The target is an LpdD-like, chaperone-like domain-containing protein from the Methanosarcinaceae. Its binding site spans several strands and neighbouring loops, mixing hydrophobic side chains with charged ones. The binder is a helical miniprotein of 65 residues. All structures and binding effects described here are computed, and none has been measured.

Target sequence: MIQITRKVGRAELILDAKKLGNDYLLTLMGGKEHAGAVAVGVFDEKSQRASSSVISLPGHREEQIALQGARHVSKATRQTTVFIVGIHLDDITPEEIRDTISVSDEMVKSFITFYERSNNTVGEKK

Starting binder: SVEEGYSPRQRRVIRKILRALEELFGDPEEGREFFRRLMRYRKYSLAELRELAVAFRAAARAIRR

Computed backbone of the complex, before any changes:
Amino acid sequence: MIQITRKVGRAELILDAKKLGNDYLLTLMGGKEHAGAVAVGVFDEKSQRASSSVISLPGHREEQIALQGARHVSKATRQTTVFIVGIHLDDITPEEIRDTISVSDEMVKSFITFYERSNNTVGEKK
Amino acid sequence: SVEEGYSPRQRRVIRKILRALEELFGDPEEGREFFRRLMRYRKYSLAELRELAVAFRAAARAIRR
């Protein structure tokens, strides 16, 4: 299990990552945690492409974060990813919305970097 | 308990959600704790619980493939 924490203004976002067999479960939670979006990312070995789908309660920001994150993790790991996102801040401003999306994307990329380093031999990549 | 304050119909759906979360987390207590976190700041309607059940069950099937 890996946990990544980031502060976004007045809020703290926590990304938890857990491996289940060969697949991954990620959760990204912050503020008044709730069930916002659940996404599934898959990787197709024939096309070498990842895709994702999402089921969400009303909440456009979490839906975008969940869809993109699940797809990116599945592309990098070549495995199925479940990504659950629940972020809520009372009276959130447009700037806070943009910052939350940006930091969420960075946190997912940070996980992918840790994954790649954990599954990479020294000197394999430049 | 995670079912406290819910109707019998809502409780039946919550039990479906908890079974799916147990599969997703690989542990019944982790799944229950996660759902408890989701309920901390709000109570879910029957319709919302049914949507969550659909979402978590679909996710659990994707990992179990």

## Step 1: position 51

Does changing glutamate 51 to arginine improve predicted recognition? This glutamate, in the binder's third helix, rests against the target's Leu57.

Yes, greatly, and the edit is kept. Arg51 lies along the target's Ile55 and Leu57 and hydrogen-bonds to the backbone of Ser56, while the binder's Arg42 gains contact with the target's His34. A long side chain ending in a hydrogen-bond donor probably suits this strand edge.

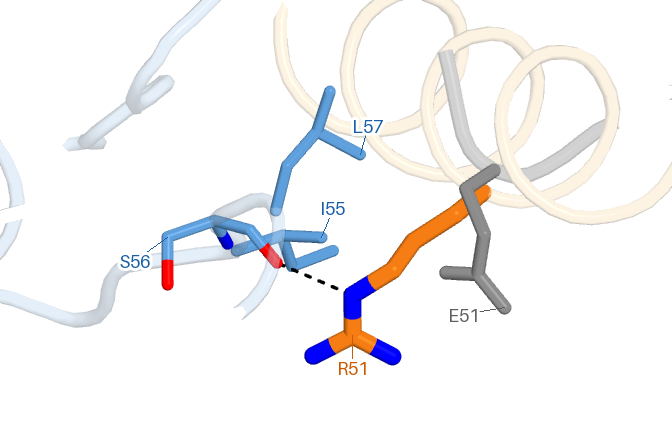
Glutamate 51 to arginine beside the target's Ile55, Ser56 and Leu57, with the old side chain gray, the new one orange and target residues blue. The close-ups each come from a single predicted structure, whose polar contacts are dashed; the text follows the consensus of the predictions, so the two can differ.

## Step 2: positions 37, 56 and 63

Could arginine 37 to glutamine, phenylalanine 56 to methionine and isoleucine 63 to leucine weaken the modelled interaction? Arg37, in the second helix, forms a salt bridge with the target's Glu33. In the third helix, Phe56 meets the target's Val38 and Ile84, and Ile63 its Leu20, Asp23 and Val82.

Yes, it likely weakens sharply, and the edits are dropped. The binder has no reliable placement. Losing the salt bridge may matter, but no edit is isolated.

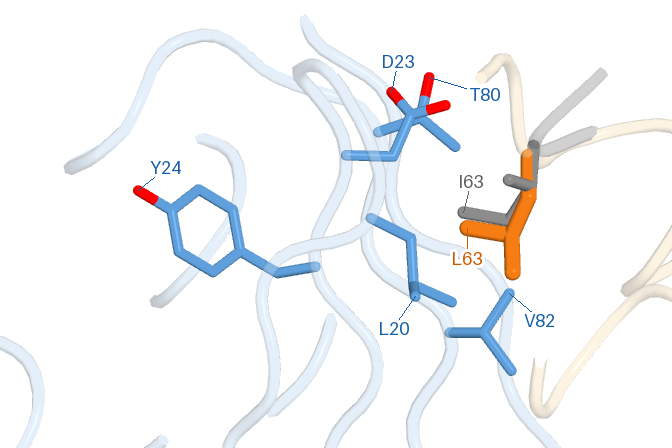
Isoleucine 63 to leucine near the target's Leu20, Asp23 and Val82.

## Step 3: position 42

With arginine 42 to lysine, is the binder predicted to be tighter or looser than the best design so far? This loop arginine leans on the target's His34.

Neither; expected affinity is about the same, so arginine stays. Lysine only grazes the target's His34 and Leu57, suggesting that arginine's contact adds little.

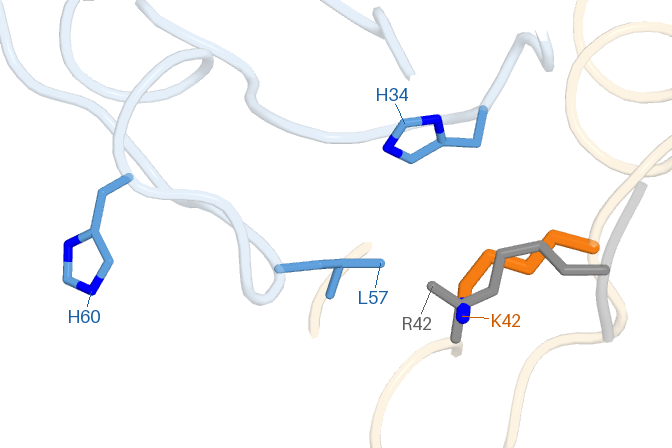
Arginine 42 to lysine near the target's His34, Leu57 and His60.

## Step 4: positions 55, 59 and 62

How does a variant with alanine 55 to valine, alanine 59 to lysine and alanine 62 to tyrosine fare in prediction? Along the third helix, Ala55 touches the target's Val38 and Ile55, Ala59 its Val82, and Ala62 its Val40.

It fares far worse and is discarded. No dependable binding arrangement emerges. Larger side chains may push the helix off the strands, though any of these edits could be responsible.

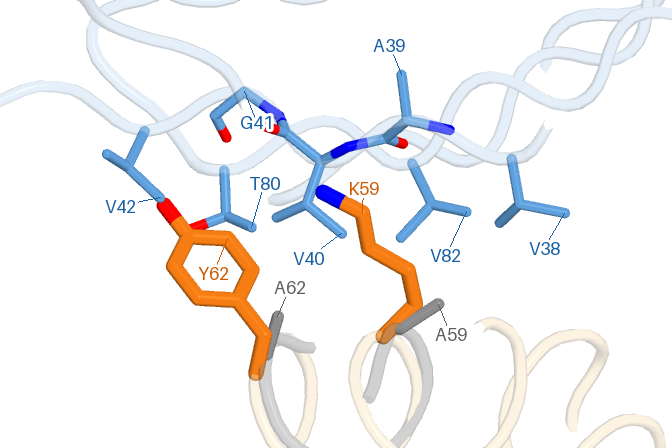
Alanine 59 to lysine and alanine 62 to tyrosine, overlaid on the earlier pose near the target's Val38, Val40 and Val82.

## Step 5: positions 30, 42 and 44

True or false: glutamate 30 to lysine, arginine 42 to asparagine and tyrosine 44 to tryptophan loosen predicted binding? Glu30, in the second helix, pairs with the target's Lys18. In the loop, Arg42 touches the target's His34, while Tyr44 touches its Leu57 and hydrogen-bonds to its Ala35 backbone.

True, by a wide margin, so none is kept. The pose becomes uncertain. Lysine would face a like charge and tryptophan lacks tyrosine's hydroxyl, both plausible contributors.

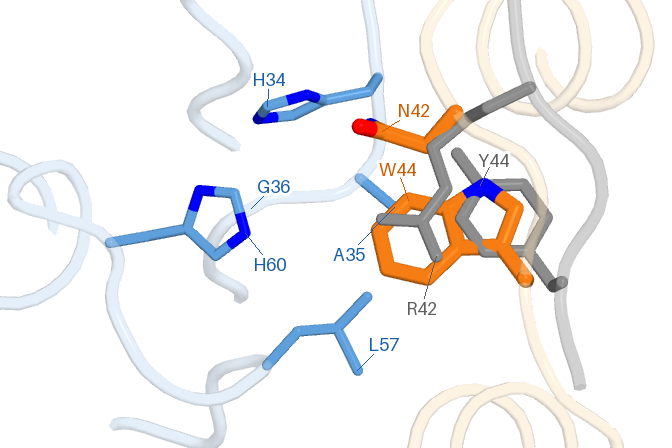
Tyrosine 44 to tryptophan and arginine 42 to asparagine, overlaid on the earlier pose near the target's His34, Ala35 and Leu57.

## Step 6: position 37

Does arginine 37 to threonine, alone, improve predicted recognition? The arginine forms the salt bridge to the target's Glu33.

No, recognition worsens greatly, and arginine stays. The binder finds no convincing position. Short, neutral threonine cannot replace the charge pair, a loss that could also explain step 2.

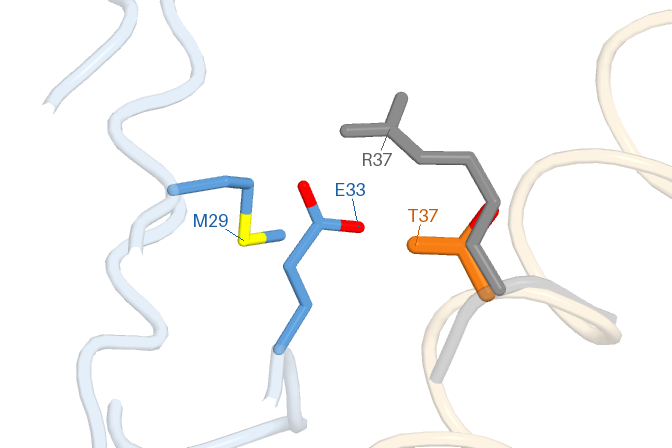
Arginine 37 to threonine, overlaid on the earlier pose beside the target's Met29 and Glu33.

## Step 7: positions 25, 44 and 55

Could phenylalanine 25 to leucine, tyrosine 44 to aspartate and alanine 55 to threonine weaken the modelled interaction? Phe25, in the first helix, touches the target's Leu25 and makes a backbone hydrogen bond with its Lys18. Tyr44 meets the target's Ala35 and Leu57, and Ala55 its Val38 and Ile55.

Yes, probably severely, and the edits are set aside. With no trustworthy pose, the cause is unclear, but removing aromatic rings and crowding a hydrophobic spot with a polar group could each hurt.

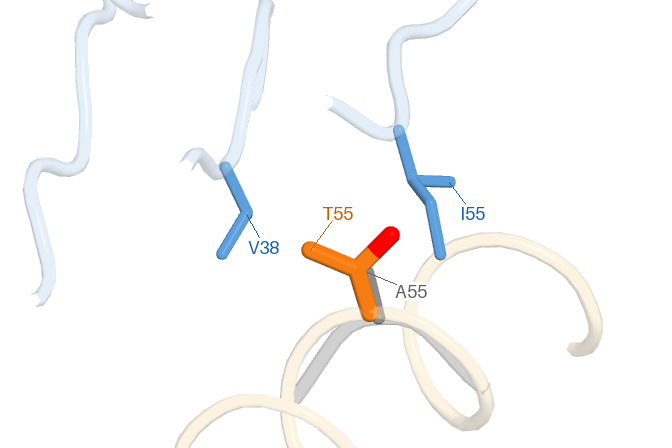
Alanine 55 to threonine, overlaid on the earlier pose beside the target's Val38 and Ile55.

## Step 8: positions 41, 44 and 51

Is predicted binding tighter or looser with tyrosine 41 to proline, tyrosine 44 to lysine and arginine 51 to aspartate? Tyr41, in the loop, rests on the target's Lys32. Tyr44 meets the target's Ala35 and Leu57, and Arg51 its Ile55, Ser56 and Leu57.

Much looser, so the variant is dropped. Its placement is unresolved. Aspartate cannot donate arginine's hydrogen bond, proline may distort the loop, and Tyr44's ring is gone; their effects cannot be separated.

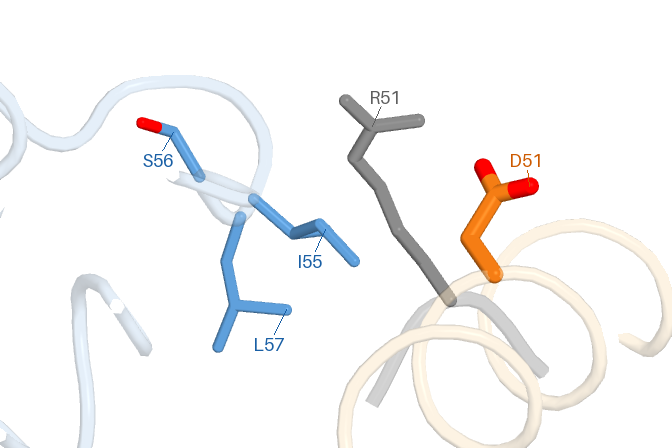
Arginine 51 to aspartate beside the target's Ile55, Ser56 and Leu57.

## Step 9: position 62

How does alanine 62 to glutamine fare in prediction against the best design so far? The alanine sits against the target's Val40.

It fares far worse, and alanine stays. No clear docking position is found. Together with the tyrosine in step 4, this suggests little room for a large side chain.

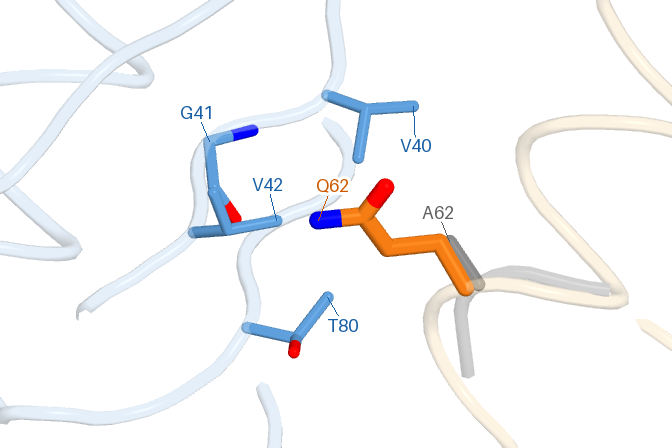
Alanine 62 to glutamine, overlaid on the earlier pose near the target's Val40, Val42 and Thr80.

## Step 10: position 34

True or false: phenylalanine 34 to arginine makes the binder less tight in the model? This second-helix ring covers the target's Thr27, Met29 and Ile84.

True, much less tight, so phenylalanine stays. Arginine merely brushes the target's Asp16 and Thr27, and the binder's Arg42 and Ala62 lose their contacts with the target's His34 and Val40. A charged group probably suits this largely nonpolar patch poorly.

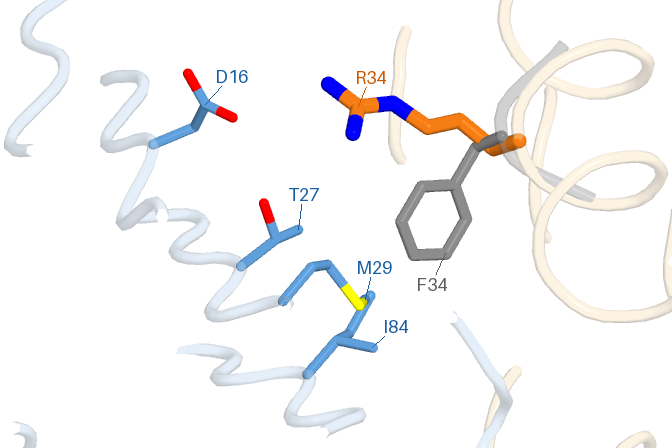
Phenylalanine 34 to arginine among the target's Asp16, Thr27, Met29 and Ile84.

## Step 11: positions 41 and 42

Do tyrosine 41 to serine and arginine 42 to tyrosine improve predicted recognition? The old loop residues touch the target's Lys32 and His34, respectively.

Yes, recognition improves, and both are carried forward. The new residues keep the same partners. Elsewhere, the binder's Val54 and Ile63 gain the target's Ile55 and Thr80, and its Leu24 trades Val82 for Leu20. Phe25 loses its hydrogen bond, and Phe34 its contact with the target's Met29. The binder may settle differently, but these mixed changes do not clearly explain the gain.

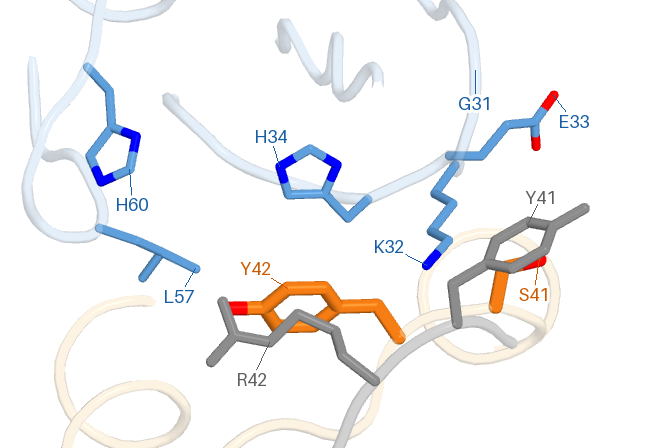
Arginine 42 to tyrosine and tyrosine 41 to serine near the target's Lys32, His34 and His60.

## Step 12: positions 38, 39 and 45

Could leucine 38 to isoleucine, methionine 39 to phenylalanine and serine 45 to threonine weaken the modelled interaction? Leu38, in the second helix, touches the target's His34. Neighbouring Met39 and the loop's Ser45 have no consistent target contact.

Unlikely; they should strengthen it, and all are kept. Ile38 reaches the target's Met29 as well as His34, while Phe39 and Thr45 still have no regular partner. The binder's Phe34 regains Met29, Tyr44 gains His34, and the shifts at Leu24, Val54 and Ile63 reverse. A snugger fit around the target's Met29 and His34 may help, though no single edit can be credited.

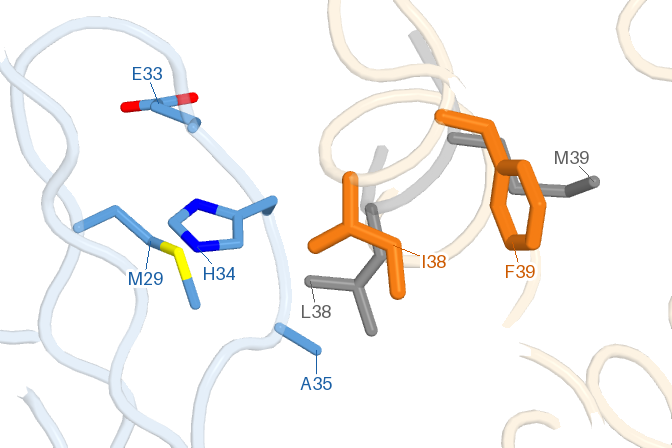
Leucine 38 to isoleucine and methionine 39 to phenylalanine near the target's Met29, His34 and Ala35.

## Step 13: positions 44 and 48

Do tyrosine 44 to valine and glutamate 48 to histidine give a tighter or looser predicted binder? Tyr44 touches the target's His34 and Leu57 and hydrogen-bonds to its Ala35 backbone. Glu48, in the third helix, also meets Leu57.

Far looser, and both are dropped. His48 still touches the target's Leu57, but Val44 makes no lasting contact, and the binder's Phe56 loses the target's Ala35. The missing ring and hydroxyl are the likelier cause, although the edits come together.

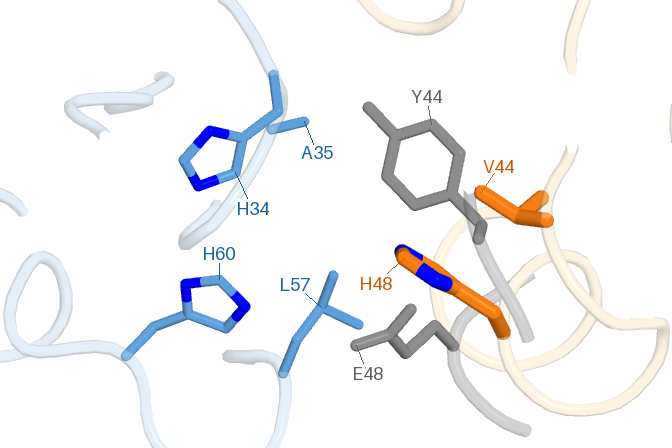
Tyrosine 44 to valine and glutamate 48 to histidine near the target's His34, Ala35 and Leu57.

## Step 14: positions 30, 34 and 55

How do glutamate 30 to arginine, phenylalanine 34 to leucine and alanine 55 to leucine fare in prediction? Glu30 pairs with the target's Lys18, Phe34 covers its Thr27, Met29 and Ile84, and Ala55 meets its Val38 and Ile55.

They fare far worse and are discarded. The binder cannot be placed with any certainty. Charge reversal at 30 and extra bulk at 55 echo earlier setbacks, but neither is tested alone.

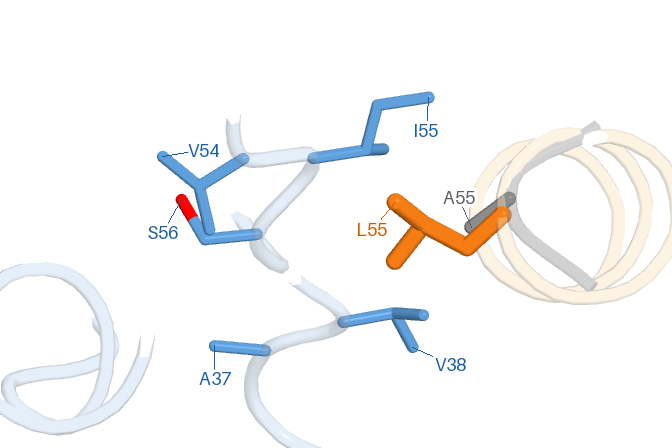
Alanine 55 to leucine, overlaid on the earlier pose near the target's Val38 and Ile55.

## Step 15: position 56

True or false: phenylalanine 56 to leucine loosens predicted binding? The ring contacts the target's Ala35, Val38 and Ile84.

False; binding is roughly equal, and phenylalanine stays. Leucine only skims the target's Val38 and Ile84, and the binder's Leu52 loses the target's Leu57. The full ring appears dispensable, despite the thinner contact.

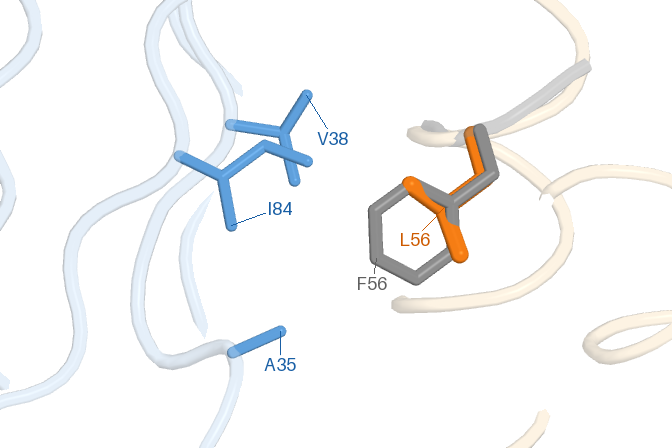
Phenylalanine 56 to leucine beside the target's Ala35, Val38 and Ile84.

## Step 16: position 42

Does tyrosine 42 to arginine improve predicted recognition? In the best design so far, this tyrosine touches the target's His34 and His60 and hydrogen-bonds to the latter.

No; recognition is essentially unaffected, so tyrosine stays. Arginine keeps only His34. The binder's Ile38 gains the target's Ala35, while Tyr44 loses His34. Ser41 may therefore have mattered more in step 11, though the surrounding sequence has since changed.

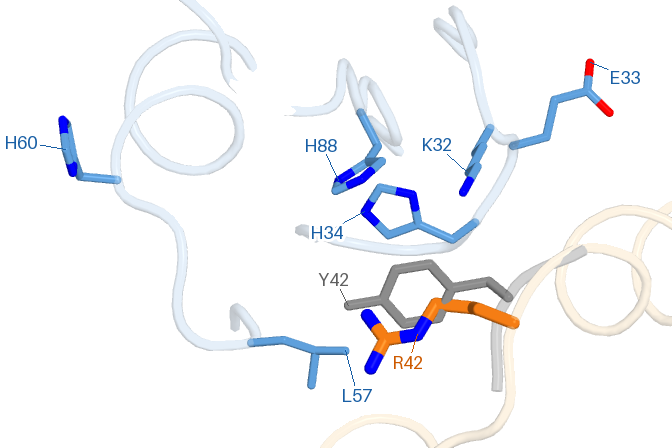
Tyrosine 42 to arginine near the target's His34, Leu57 and His60.

## Step 17: positions 34 and 51

Could phenylalanine 34 to methionine and arginine 51 to lysine weaken the modelled interaction? Phe34 covers the target's Thr27, Met29 and Ile84. Arg51 hydrogen-bonds to the target's Ser56 backbone and touches its Pro58.

Unlikely; it should stay similar, and the edits are not adopted. Met34 retains the target's Thr27 and Ile84, while Lys51 keeps the hydrogen bond and touches its Ile55. The binder's Ile38 and Val54 gain the target's Ala35 and Ile55, and Ala62 loses its Val40. Each replacement seems to preserve the essential chemistry.

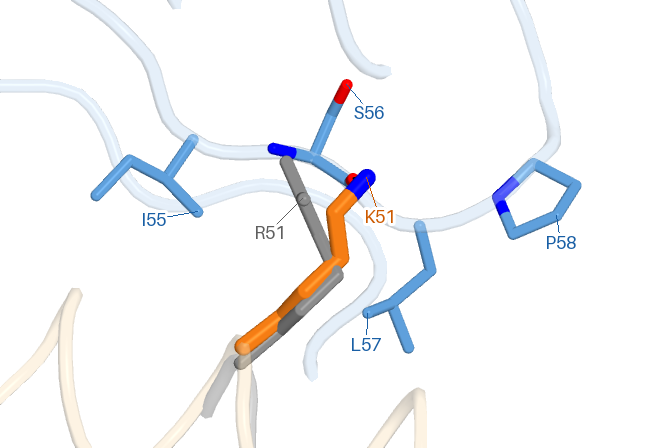
Arginine 51 to lysine beside the target's Ile55, Ser56 and Pro58.

## The resulting design

The overall best comes from step 12 and is predicted to bind far better than the start, with a confidently modelled interface. It carries Ile38, Phe39, Ser41, Tyr42, Thr45 and Arg51.

Final binder: SVEEGYSPRQRRVIRKILRALEELFGDPEEGREFFRRIFRSYKYTLAELRRLAVAFRAAARAIRR

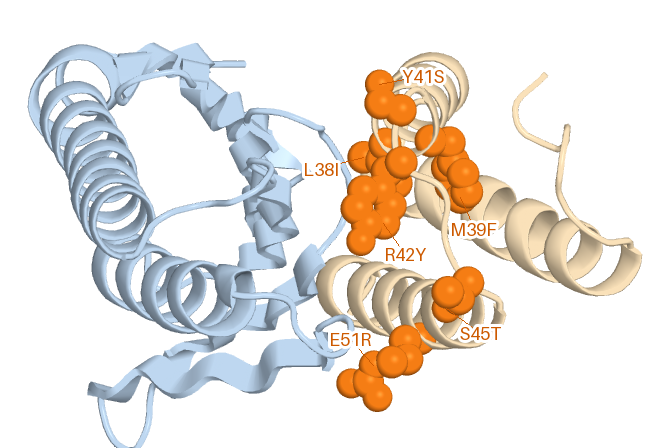
The whole final complex, with the target pale blue, the binder pale orange and side chains that differ from the start as orange spheres.

## What this target wants

The predictions favor long, positive side chains at binder positions 37 and 51. In the final design, Arg37 forms salt bridges with the target's Asp16 and Glu33, and Arg51 hydrogen-bonds to its Ser56 backbone, a role lysine also appears to fill. They favor a large nonpolar residue at 34, over the target's Thr27, Met29 and Ile84, and alanine at 62, against its Val40.

Evidence from combined edits also favors Tyr44 against the target's His34, Ala35 and Leu57, Glu30 opposite its Lys18, and alanines at 55 and 59. Ser41 and Ile38 belong to improved designs, though their own contributions are unknown. Position 42 tolerates arginine, lysine or tyrosine, and 56 tolerates leucine.

The changes to avoid, by these predictions, are a short neutral residue at 37, arginine at 34 and bulk at 62. With less certainty, so are replacing Tyr44, a positive charge at 30, an acidic residue at 51 and larger side chains at 55 or 59.